Scientist: This site mixes acidic residues, exposed arginines and hydrophobic side chains across a helix and neighboring strands. How does an antibody satisfy all of them at once? The target is a DUF6894 domain-containing protein from Methylobacterium, and the binder is an Fv, numbered sequentially along each chain.

Target: MAERYYFRLSSDGETIEDEVGVLAASIAQAEAEALVLIEEFRRAGDLPDAGEGWRMEIHDGAGTVLRTLQLS

Starting design: VH: DVQLVESGGGLVQPGGSRKLSCAASGFTISTRLMHWVRQAPEKGLEWVAYILKGFSRAYYADTVKGRFTISRDNPKNTLFLQMTSLRSEDTAMYYCARAEFDYDYYPNGIVVWGAGTTVTVSS VL: DIQLTQSPASLAVSLGQRVTISCRASESLLYGGTQYLQWYQQKPGQPPKLLIYAASNLASGVPARFSGSGSGTDFSLNIHPVEEDDIAMYFCQQDDKTPLTFGGGTKLEIK

In silico complex, binder last:
């Protein structure tokens, strides 16, 4: 059963997030989508210091953080 | 059947504006990385822009930054390219395109292409 | 921006011959063990068709006579044996960094 997951990329004082999210069958699939997004931010030059000090949070529609990925 | 159909091309004067549309069928555009790619007459391919899935964030070629905006309307399953301050160098066939996503995620090869719509910028 | 230089710009060969098309990048396309280089075929009046992704992987439905190789900054598309259906333009494309860029193209003709 697919659920909508949302992503927040953050560091000290900076946050990049969007209300679009993705439909995924599981938190594991949502995590795979997050890894793709991290790569997209890298290629766009949006991750300074090779992502050091940044993290990607995956949350549900209620805002509960389900998973946190450290980028460095 | 996955299909992309571009429209909105035509003749426009330098400095003018034009909004291209790309109607998608057979998939939901918000689930895929979507591109615009153009090709001037008798010339090569030039990437124009793409828009991320899961975000409304977009990225542009240097040649169009500040003048073009990629966007999508999820209820209508339609991708757009808003073009302003058009120049003769923008004359091209404009393709709407979808990257093939798989869980390897890289690289995002572009597999699905529309037939294109032509924009001609001429006085 | 990453510049891609293709050579030759055009060539004509006989059926059954081997063709090698070169693509050189202005900086390495290697990141995390992956080469961010694709090859496309474009026949007259048609949109491009993906042939090779990640430098060396054959896209679904593409004949095995197409192959890709190379790493870092130097890449090649190989076609052997060349068939009449291969008359087309060929483009390399990088997606390691935005702006995404294409090579200038190579026109293949059959004598």
């Amino acid at each position: 059963m697919a659920e909508r997951y949302y992503f927040r990329l953050s560091s000290d004082g900076e946050t990049i997030e969007d209300e679009v999210g993705v439909l995924a069958a599981s938190i594991a699939q949502a995590e795979a989508e997050a890894l793709v997004l991290i790569e997209e931010f890298r290629r766009a030059g949006d991750l300074p210091d090779a992502g050091e000090g940044w993290r990607m949070e995956i949350h549900d529609g209620a805002g509960t953080v389900l998973r946190t990925l450290q980028l460095s | 059947d996955v299909q992309l159909v571009e429209s909105g091309g035509g003749l426009v004067q330098p400095g003018g504006s034009r909004k291209l549309s790309c109607a998608a069928s057979g998939f939901t555009i918000s689930t895929r990385l979507m591109h615009w790619v153009r090709q001037a007459p008798e010339k090569g391919l030039e990437w124009v822009a793409y828009i991320l899935k899961g975000f409304s964030r977009a990225y542009y070629a240097d040649t169009v930054k500040g003048r073009f905006t990629i966007s999508r309307d999820n209820p209508k399953n339609t991708l757009f390219l808003q073009m302003t301050s058009l120049r003769s160098e923008d004359t091209a066939m404009y393709y709407c395109a979808r990257a093939e996503f798989d869980y390897d995620y890289y690289p995002n090869g572009i597999v699905v292409w529309g037939a294109g719509t032509t924009v001609t910028v001429s006085s | 921006d990453i510049q891609l230089t293709q050579s030759p710009a055009s060539l004509a060969v006989s059926l059954g011959q081997r063709v090698t098309i070169s693509c050189r990048a202005s900086e390495s396309l290697l990141y995390g063990g992956t080469q961010y280089l694709q090859w496309y075929q474009q026949k007259p009046g048609q949109p491009p068709k993906l042939l090779i992704y990640a430098a060396s992987n054959l896209a679904s439905g593409v004949p095995a006579r197409f192959s890709g190789s190379g790493s870092g900054t130097d890449f090649s598309l190989n076609i052997h044996p060349v068939e009449e259906d291969d008359i087309a333009m060929y483009f390399c494309q990088q997606d390691d960094k935005t702006p995404l860029t294409f090579g200038g193209g190579t026109k293949l003709e059959i004598k």

Colleague: Every structure and binding change here comes from computation, with nothing measured in a lab. I call the binder's residues heavy or light; all others belong to the target.

Scientist: Heavy Y105, in CDR-H3, has no stable contact with the target. Is predicted binding diminished by Y105Q?

Colleague: No, it is about the same. Glutamine finds no partner either, so there seems little to gain or lose. The starting design stays.

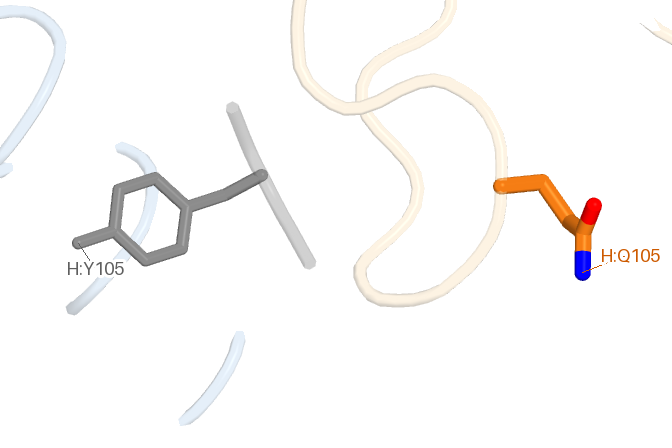
Heavy Y105Q, with the old binder overlaid on the new pose and no target residue near enough to draw; close-ups show old side chains in gray, new ones in orange and target residues in blue. Throughout, dashed lines are the polar contacts of just the one model drawn; the text goes by what most predictions agree on, which may be fewer bonds.

Scientist: Next come heavy N108A, light G32D and light D96Y. Only light D96 engages the target, holding R42 by a salt bridge and a backbone hydrogen bond. I need a binder at least as good as the start. Does this clear that bar?

Colleague: It matches it in the prediction, and is not kept. Tyrosine retains the backbone bond without the salt bridge, while the other new residues stay unengaged. Fresh contacts with L35, R43 and M56 elsewhere may compensate.

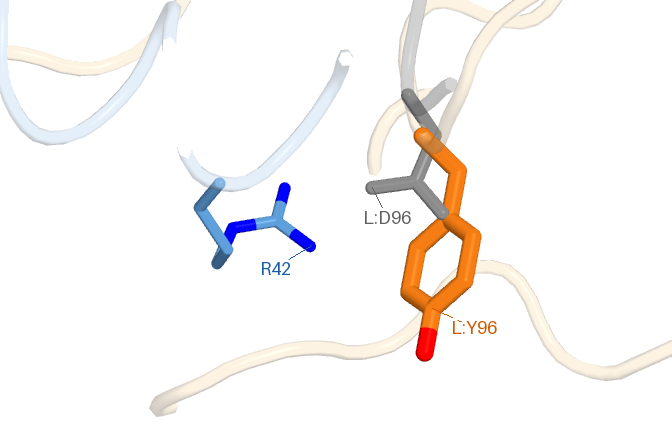
Light D96Y beside target R42.

Scientist: Is combining heavy F101W, heavy N108D and light Y31I expected to enhance or reduce affinity? Heavy F101 rests on V36, light Y31 on R42, and heavy N108 has no regular partner.

Colleague: Neither, so nothing changes. Tryptophan loses steady contact, aspartate gains none, and isoleucine only grazes R42. The original aromatic contacts may contribute little.

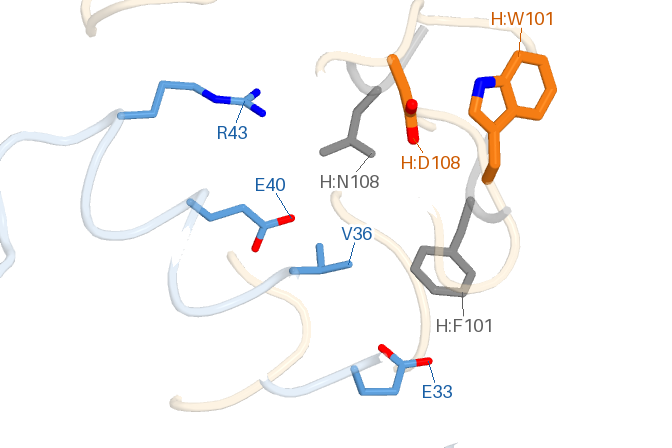
Heavy F101W and N108D with target E33, V36, E40 and R43.

Scientist: Take heavy Y50N, heavy F55Y and light L100V. Heavy Y50 brushes E40 and R43, heavy F55 nestles among F7, I16, E17, D18, L37 and F41, and light L100 makes no lasting contact. Is predicted binding diminished?

Colleague: Yes, and the pose becomes too uncertain to read. A hydroxyl may sit poorly in that partly hydrophobic pocket, but any of the substitutions could be responsible.

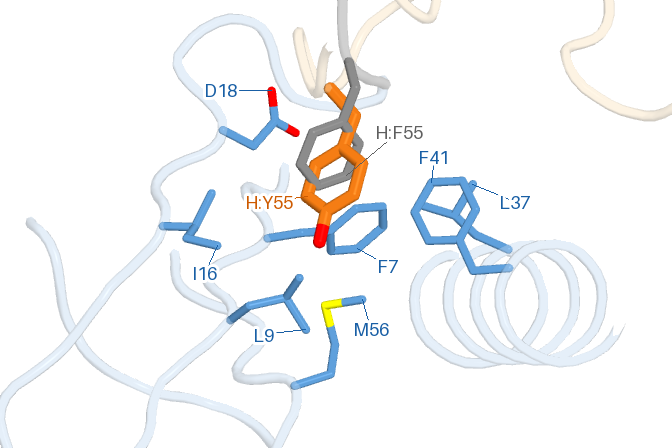
Heavy F55Y with target F7, L9, I16, D18, L37, F41 and M56.

Scientist: Heavy S56 hydrogen-bonds to D18 through both backbone and side chain. Does S56R at least equal the best design so far?

Colleague: No, it is predicted to fall short, with no reliable placement. Arginine looks like a natural partner for aspartate, but this turn may need a small hydrogen-bond donor.

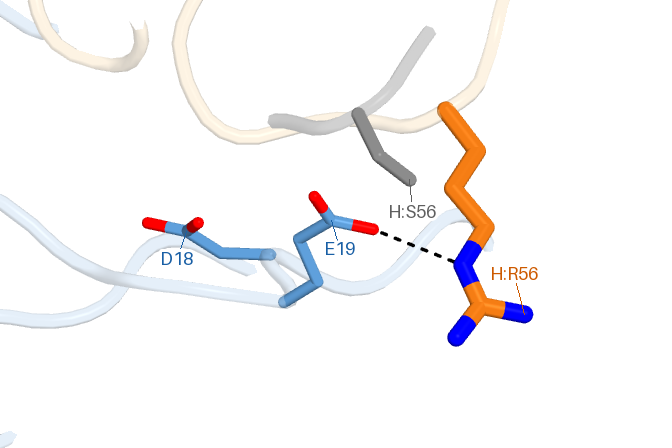
Heavy S56R near target D18 and E19.

Scientist: Should light D96L alone, replacing the aspartate paired with R42, raise or lower affinity?

Colleague: It is expected to lower it, and the docking is uncertain. Losing the charge may not explain everything, since the tyrosine candidate holds level. Perhaps a wholly nonpolar side chain suits R42 poorly.

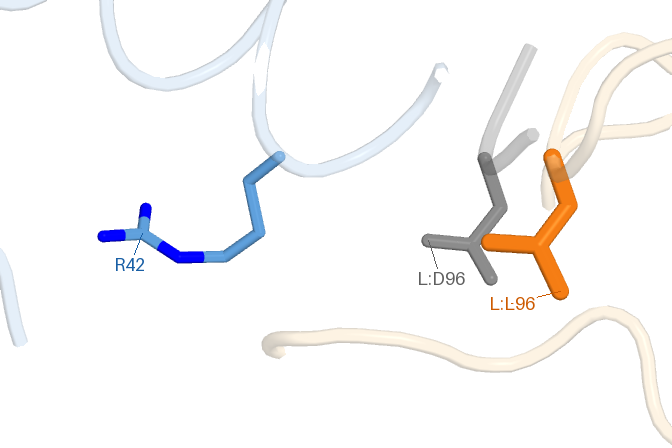
Light D96L near target R42.

Scientist: Does light Y31I by itself, removing the ring against R42, diminish predicted binding?

Colleague: No, it is essentially unchanged. Isoleucine makes no steady contact, while light L100 now meets R43. The ring appears dispensable, but we keep the starting design.

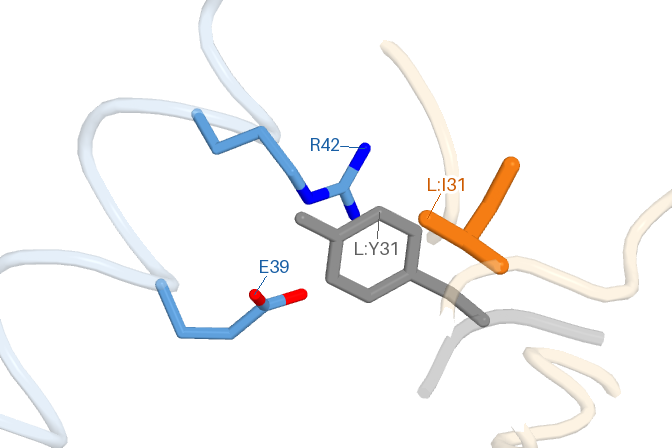
Light Y31I with target E39 and R42.

Scientist: Now heavy S56D, light Y36G and light L100G. The serine bonds to D18, the tyrosine lies against E39 and hydrogen-bonds to it, and the leucine has no fixed partner. Does this clear the bar?

Colleague: No, it falls below it in the prediction, without a dependable pose. Aspartate could repel D18, and the glycines could remove support and loosen their loops. These effects cannot be separated.

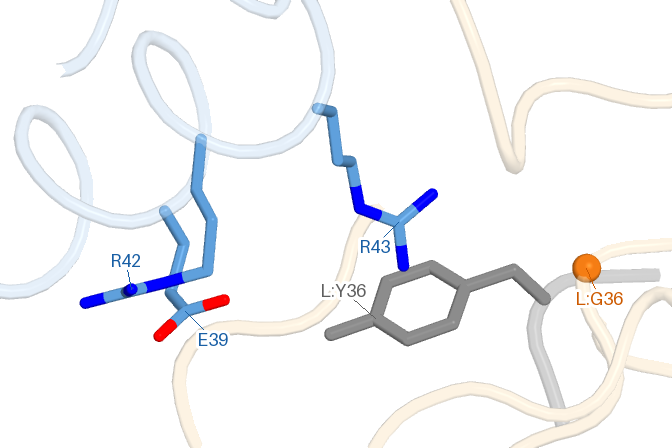
Light Y36G with target E39, R42 and R43.

Scientist: Is heavy Y105G, stripping away that unengaged tyrosine, expected to help or hurt affinity?

Colleague: Neither. Glycine just skims V36. As with glutamine, the position seems tolerant, and the substitution is not carried forward.

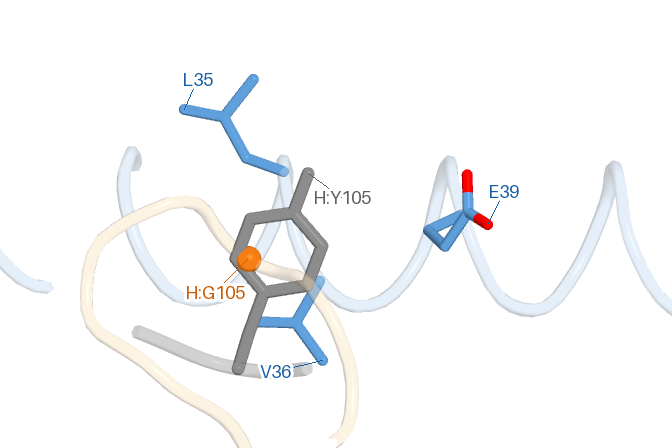
Heavy Y105G with target L35, V36 and E39.

Scientist: Consider heavy L52Y, heavy K53R and light D96L. Heavy L52 leans on E40 and F41, heavy K53 forms a salt bridge with E33, and light D96 forms one with R42. Is predicted binding diminished?

Colleague: Yes, and no trustworthy arrangement emerges. Light D96L is unfavorable alone and could account for this, so we learn little about the heavy substitutions.

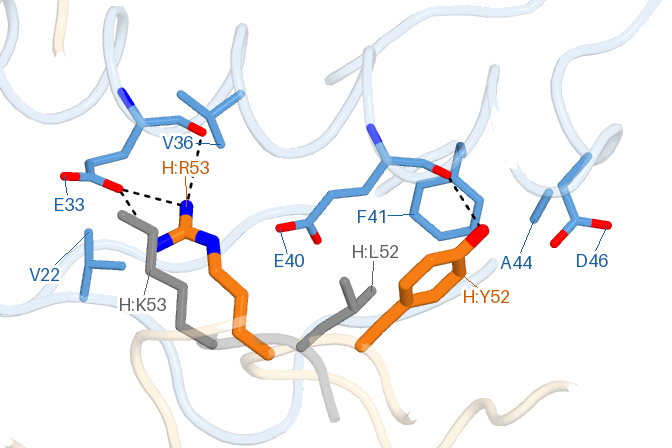
Heavy L52Y and K53R with target V22, E33, V36, E40, F41, A44 and D46.

Scientist: And heavy K53R alone, replacing the lysine paired with E33? Does it measure up to the start?

Colleague: Yes, it is predicted to surpass it, and becomes the best design so far. Arginine keeps the salt bridge and also lies against V36 and L37, while heavy Y105 reaches L35. Its longer, flatter side chain probably serves both the acid and the hydrophobic helix surface.

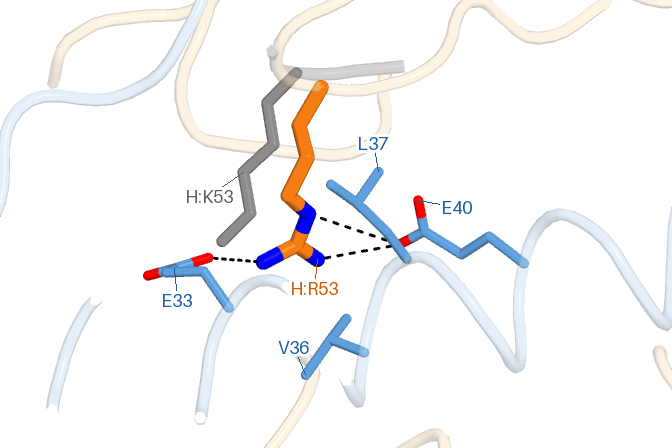
Heavy K53R with target E33, V36, L37 and E40.

Scientist: On that background come heavy F55W, heavy Y59W and light D96S. Heavy F55 occupies the pocket by F7 and F41, heavy Y59 touches A44 and hydrogen-bonds to D46, and light D96 holds R42. Which way should affinity move?

Colleague: Sharply down, by prediction, with the pose unresolved. Tryptophan may crowd the pocket, and the bonds to D46 and R42 are at risk too, so no single cause stands out.

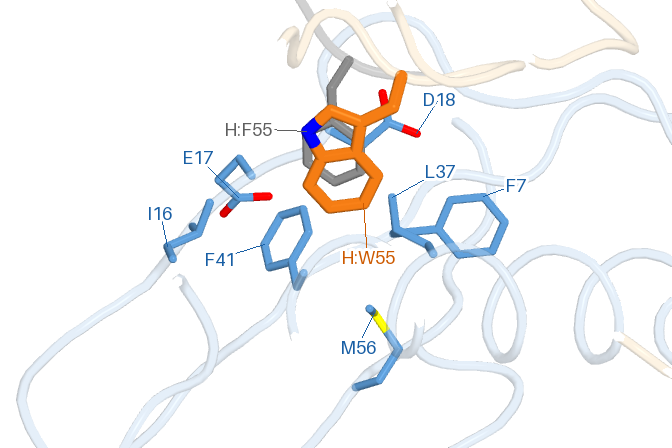
Heavy F55W with target F7, I16, E17, D18, L37, F41 and M56.

Scientist: Suppose heavy F55W comes with heavy F101I and light Y36F instead. Besides the pocket residue, these replace a ring touching V36 and E39, and a tyrosine that bonds to E39 and touches R43. Is predicted binding diminished?

Colleague: Yes, again without a credible pose. Both F55W candidates fare poorly, which hints at crowding, though this one also removes the hydroxyl serving E39.

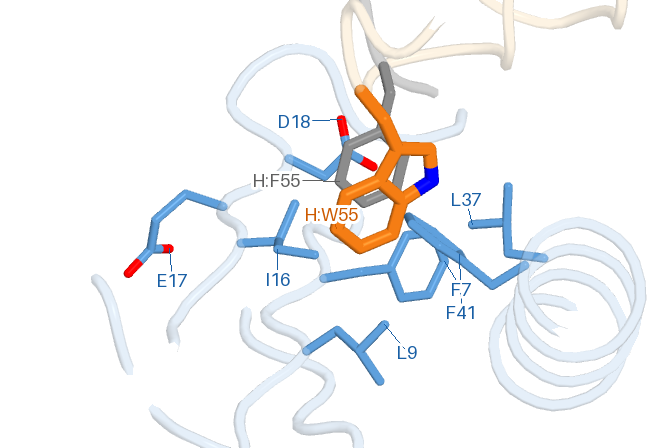
Heavy F55W with target F7, L9, I16, E17, D18, L37 and F41.

Scientist: Next are heavy L52M, G54L and F101Y. The leucine contacts E40 and F41, the glycine only brushes D18, V20 and G21, and the phenylalanine meets V36 and E39. Does this reach the best design so far?

Colleague: It far surpasses it in the prediction, and all three are carried forward. Heavy M52 stays on F41, heavy L54 settles against F7, D18, V20, G21 and L37, and heavy Y101 hydrogen-bonds to E33. Heavy F55 leaves L37 but gains R8 and a backbone bond to D18. Filling the space beside glycine is a plausible reason, though no substitution is isolated.

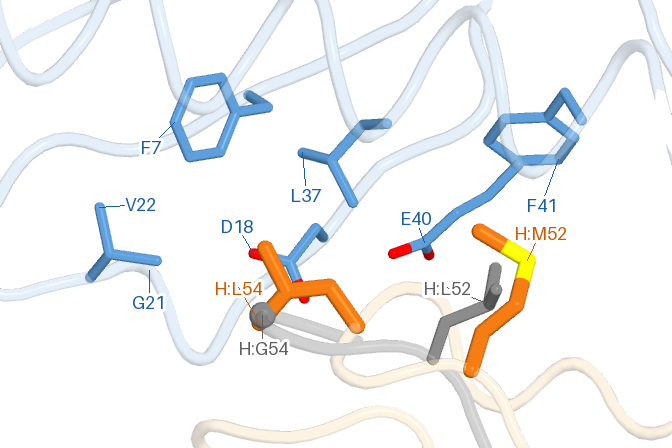
Heavy G54L and L52M with target F7, D18, G21, V22, L37, E40 and F41.

Scientist: Then heavy R53I, L54M and Y101K. The arginine now bridges E33 and E40 and touches L37, the leucine lies between F7 and L37, and the tyrosine bonds to E33 beside V36. Is that expected to enhance or reduce affinity?

Colleague: To reduce it greatly. Isoleucine has no lasting contact, methionine covers much the same patch as leucine, and lysine pairs with E33 but leaves V36. Losing the arginine's salt bridges is a likely contributor, which the lysine apparently cannot offset.

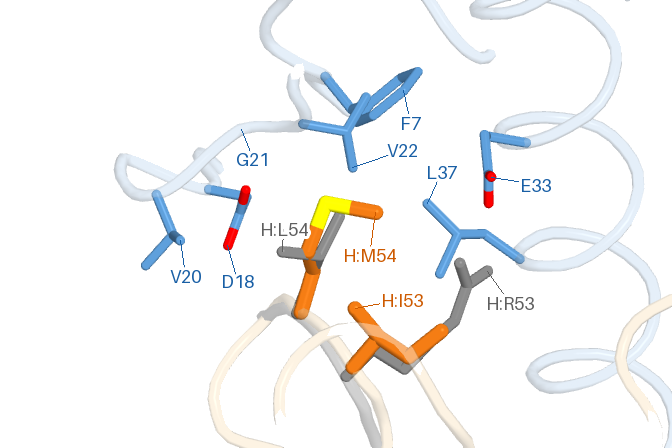
Heavy L54M and R53I with target F7, D18, V20, G21, V22, E33 and L37.

Scientist: What about heavy F55V, heavy Y101W and light D96Q, replacing the pocket ring, the tyrosine bonded to E33 and the aspartate on R42? Is predicted binding diminished?

Colleague: Yes, greatly. Valine reaches only I16 and D18, tryptophan touches V36 and E40 without bonding to E33, and glutamine offers R42 a hydrogen bond but no charge. Heavy R53 and L54 also lose L37. An underfilled pocket probably matters, alongside the weaker polar pairing.

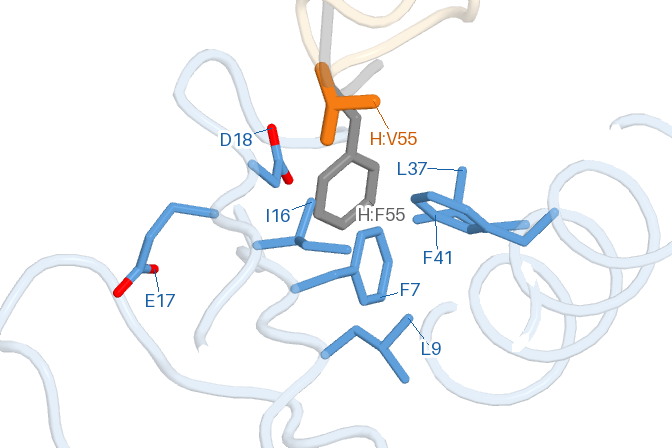
Heavy F55V with target F7, L9, I16, E17, D18, L37 and F41.

Scientist: Take heavy A58Q, heavy A99E and light Y31R. Neither alanine has a stable target contact, and the tyrosine rests on R42. Does this candidate clear the bar?

Colleague: Yes, it is predicted to exceed it, and all three are kept. Heavy E99 forms a salt bridge with R43, which gains contact with heavy Y50 but loses a backbone bond from light D95. Heavy Q58 stays unengaged, and light R31 lies against R42 despite their like charges. The new salt bridge may explain the gain, but it is not tested alone.

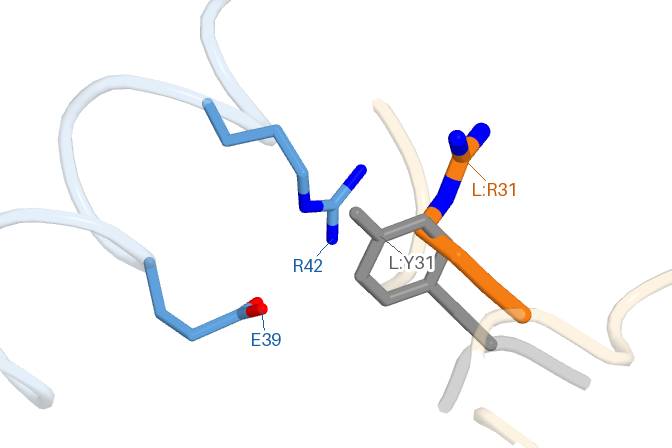
Light Y31R with target E39 and R42.

Scientist: Which design is best overall?

Colleague: That last candidate, carrying heavy L52M, K53R, G54L, A58Q, A99E and F101Y with light Y31R. It is predicted to bind far better than the start, with a confidently modelled interface.

Final design: VH: DVQLVESGGGLVQPGGSRKLSCAASGFTISTRLMHWVRQAPEKGLEWVAYIMRLFSRQYYADTVKGRFTISRDNPKNTLFLQMTSLRSEDTAMYYCAREEYDYDYYPNGIVVWGAGTTVTVSS VL: DIQLTQSPASLAVSLGQRVTISCRASESLLRGGTQYLQWYQQKPGQPPKLLIYAASNLASGVPARFSGSGSGTDFSLNIHPVEEDDIAMYFCQQDDKTPLTFGGGTKLEIK

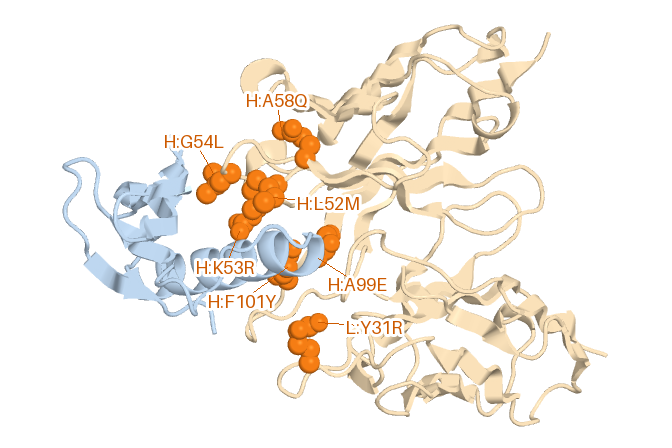
The whole final complex, with the target pale blue, the binder pale orange and side chains that differ from the start as orange spheres.

Scientist: So what does this target want from a binder?

Colleague: The predictions favor hydrophobic side chains in CDR-H2 covering F7, I16, L37 and F41: phenylalanine at heavy 55, with leucine at 54 and methionine at 52. Around them they favor complementary charges, with heavy R53 on E33 and E40, heavy R57 on D46, heavy E99 and light D95 on R43, and light D96 on R42. Tyrosines at heavy 59 and light 36 supply hydrogen bonds to D46 and E39, while heavy 105 and light 31 appear tolerant.

They disfavor arginine at heavy 56 and leucine at light 96. Resizing heavy F55, charging heavy 56 negatively, or removing the charge at heavy 53 or the hydroxyl at light 36 also looks best avoided, though that evidence comes only from combined substitutions.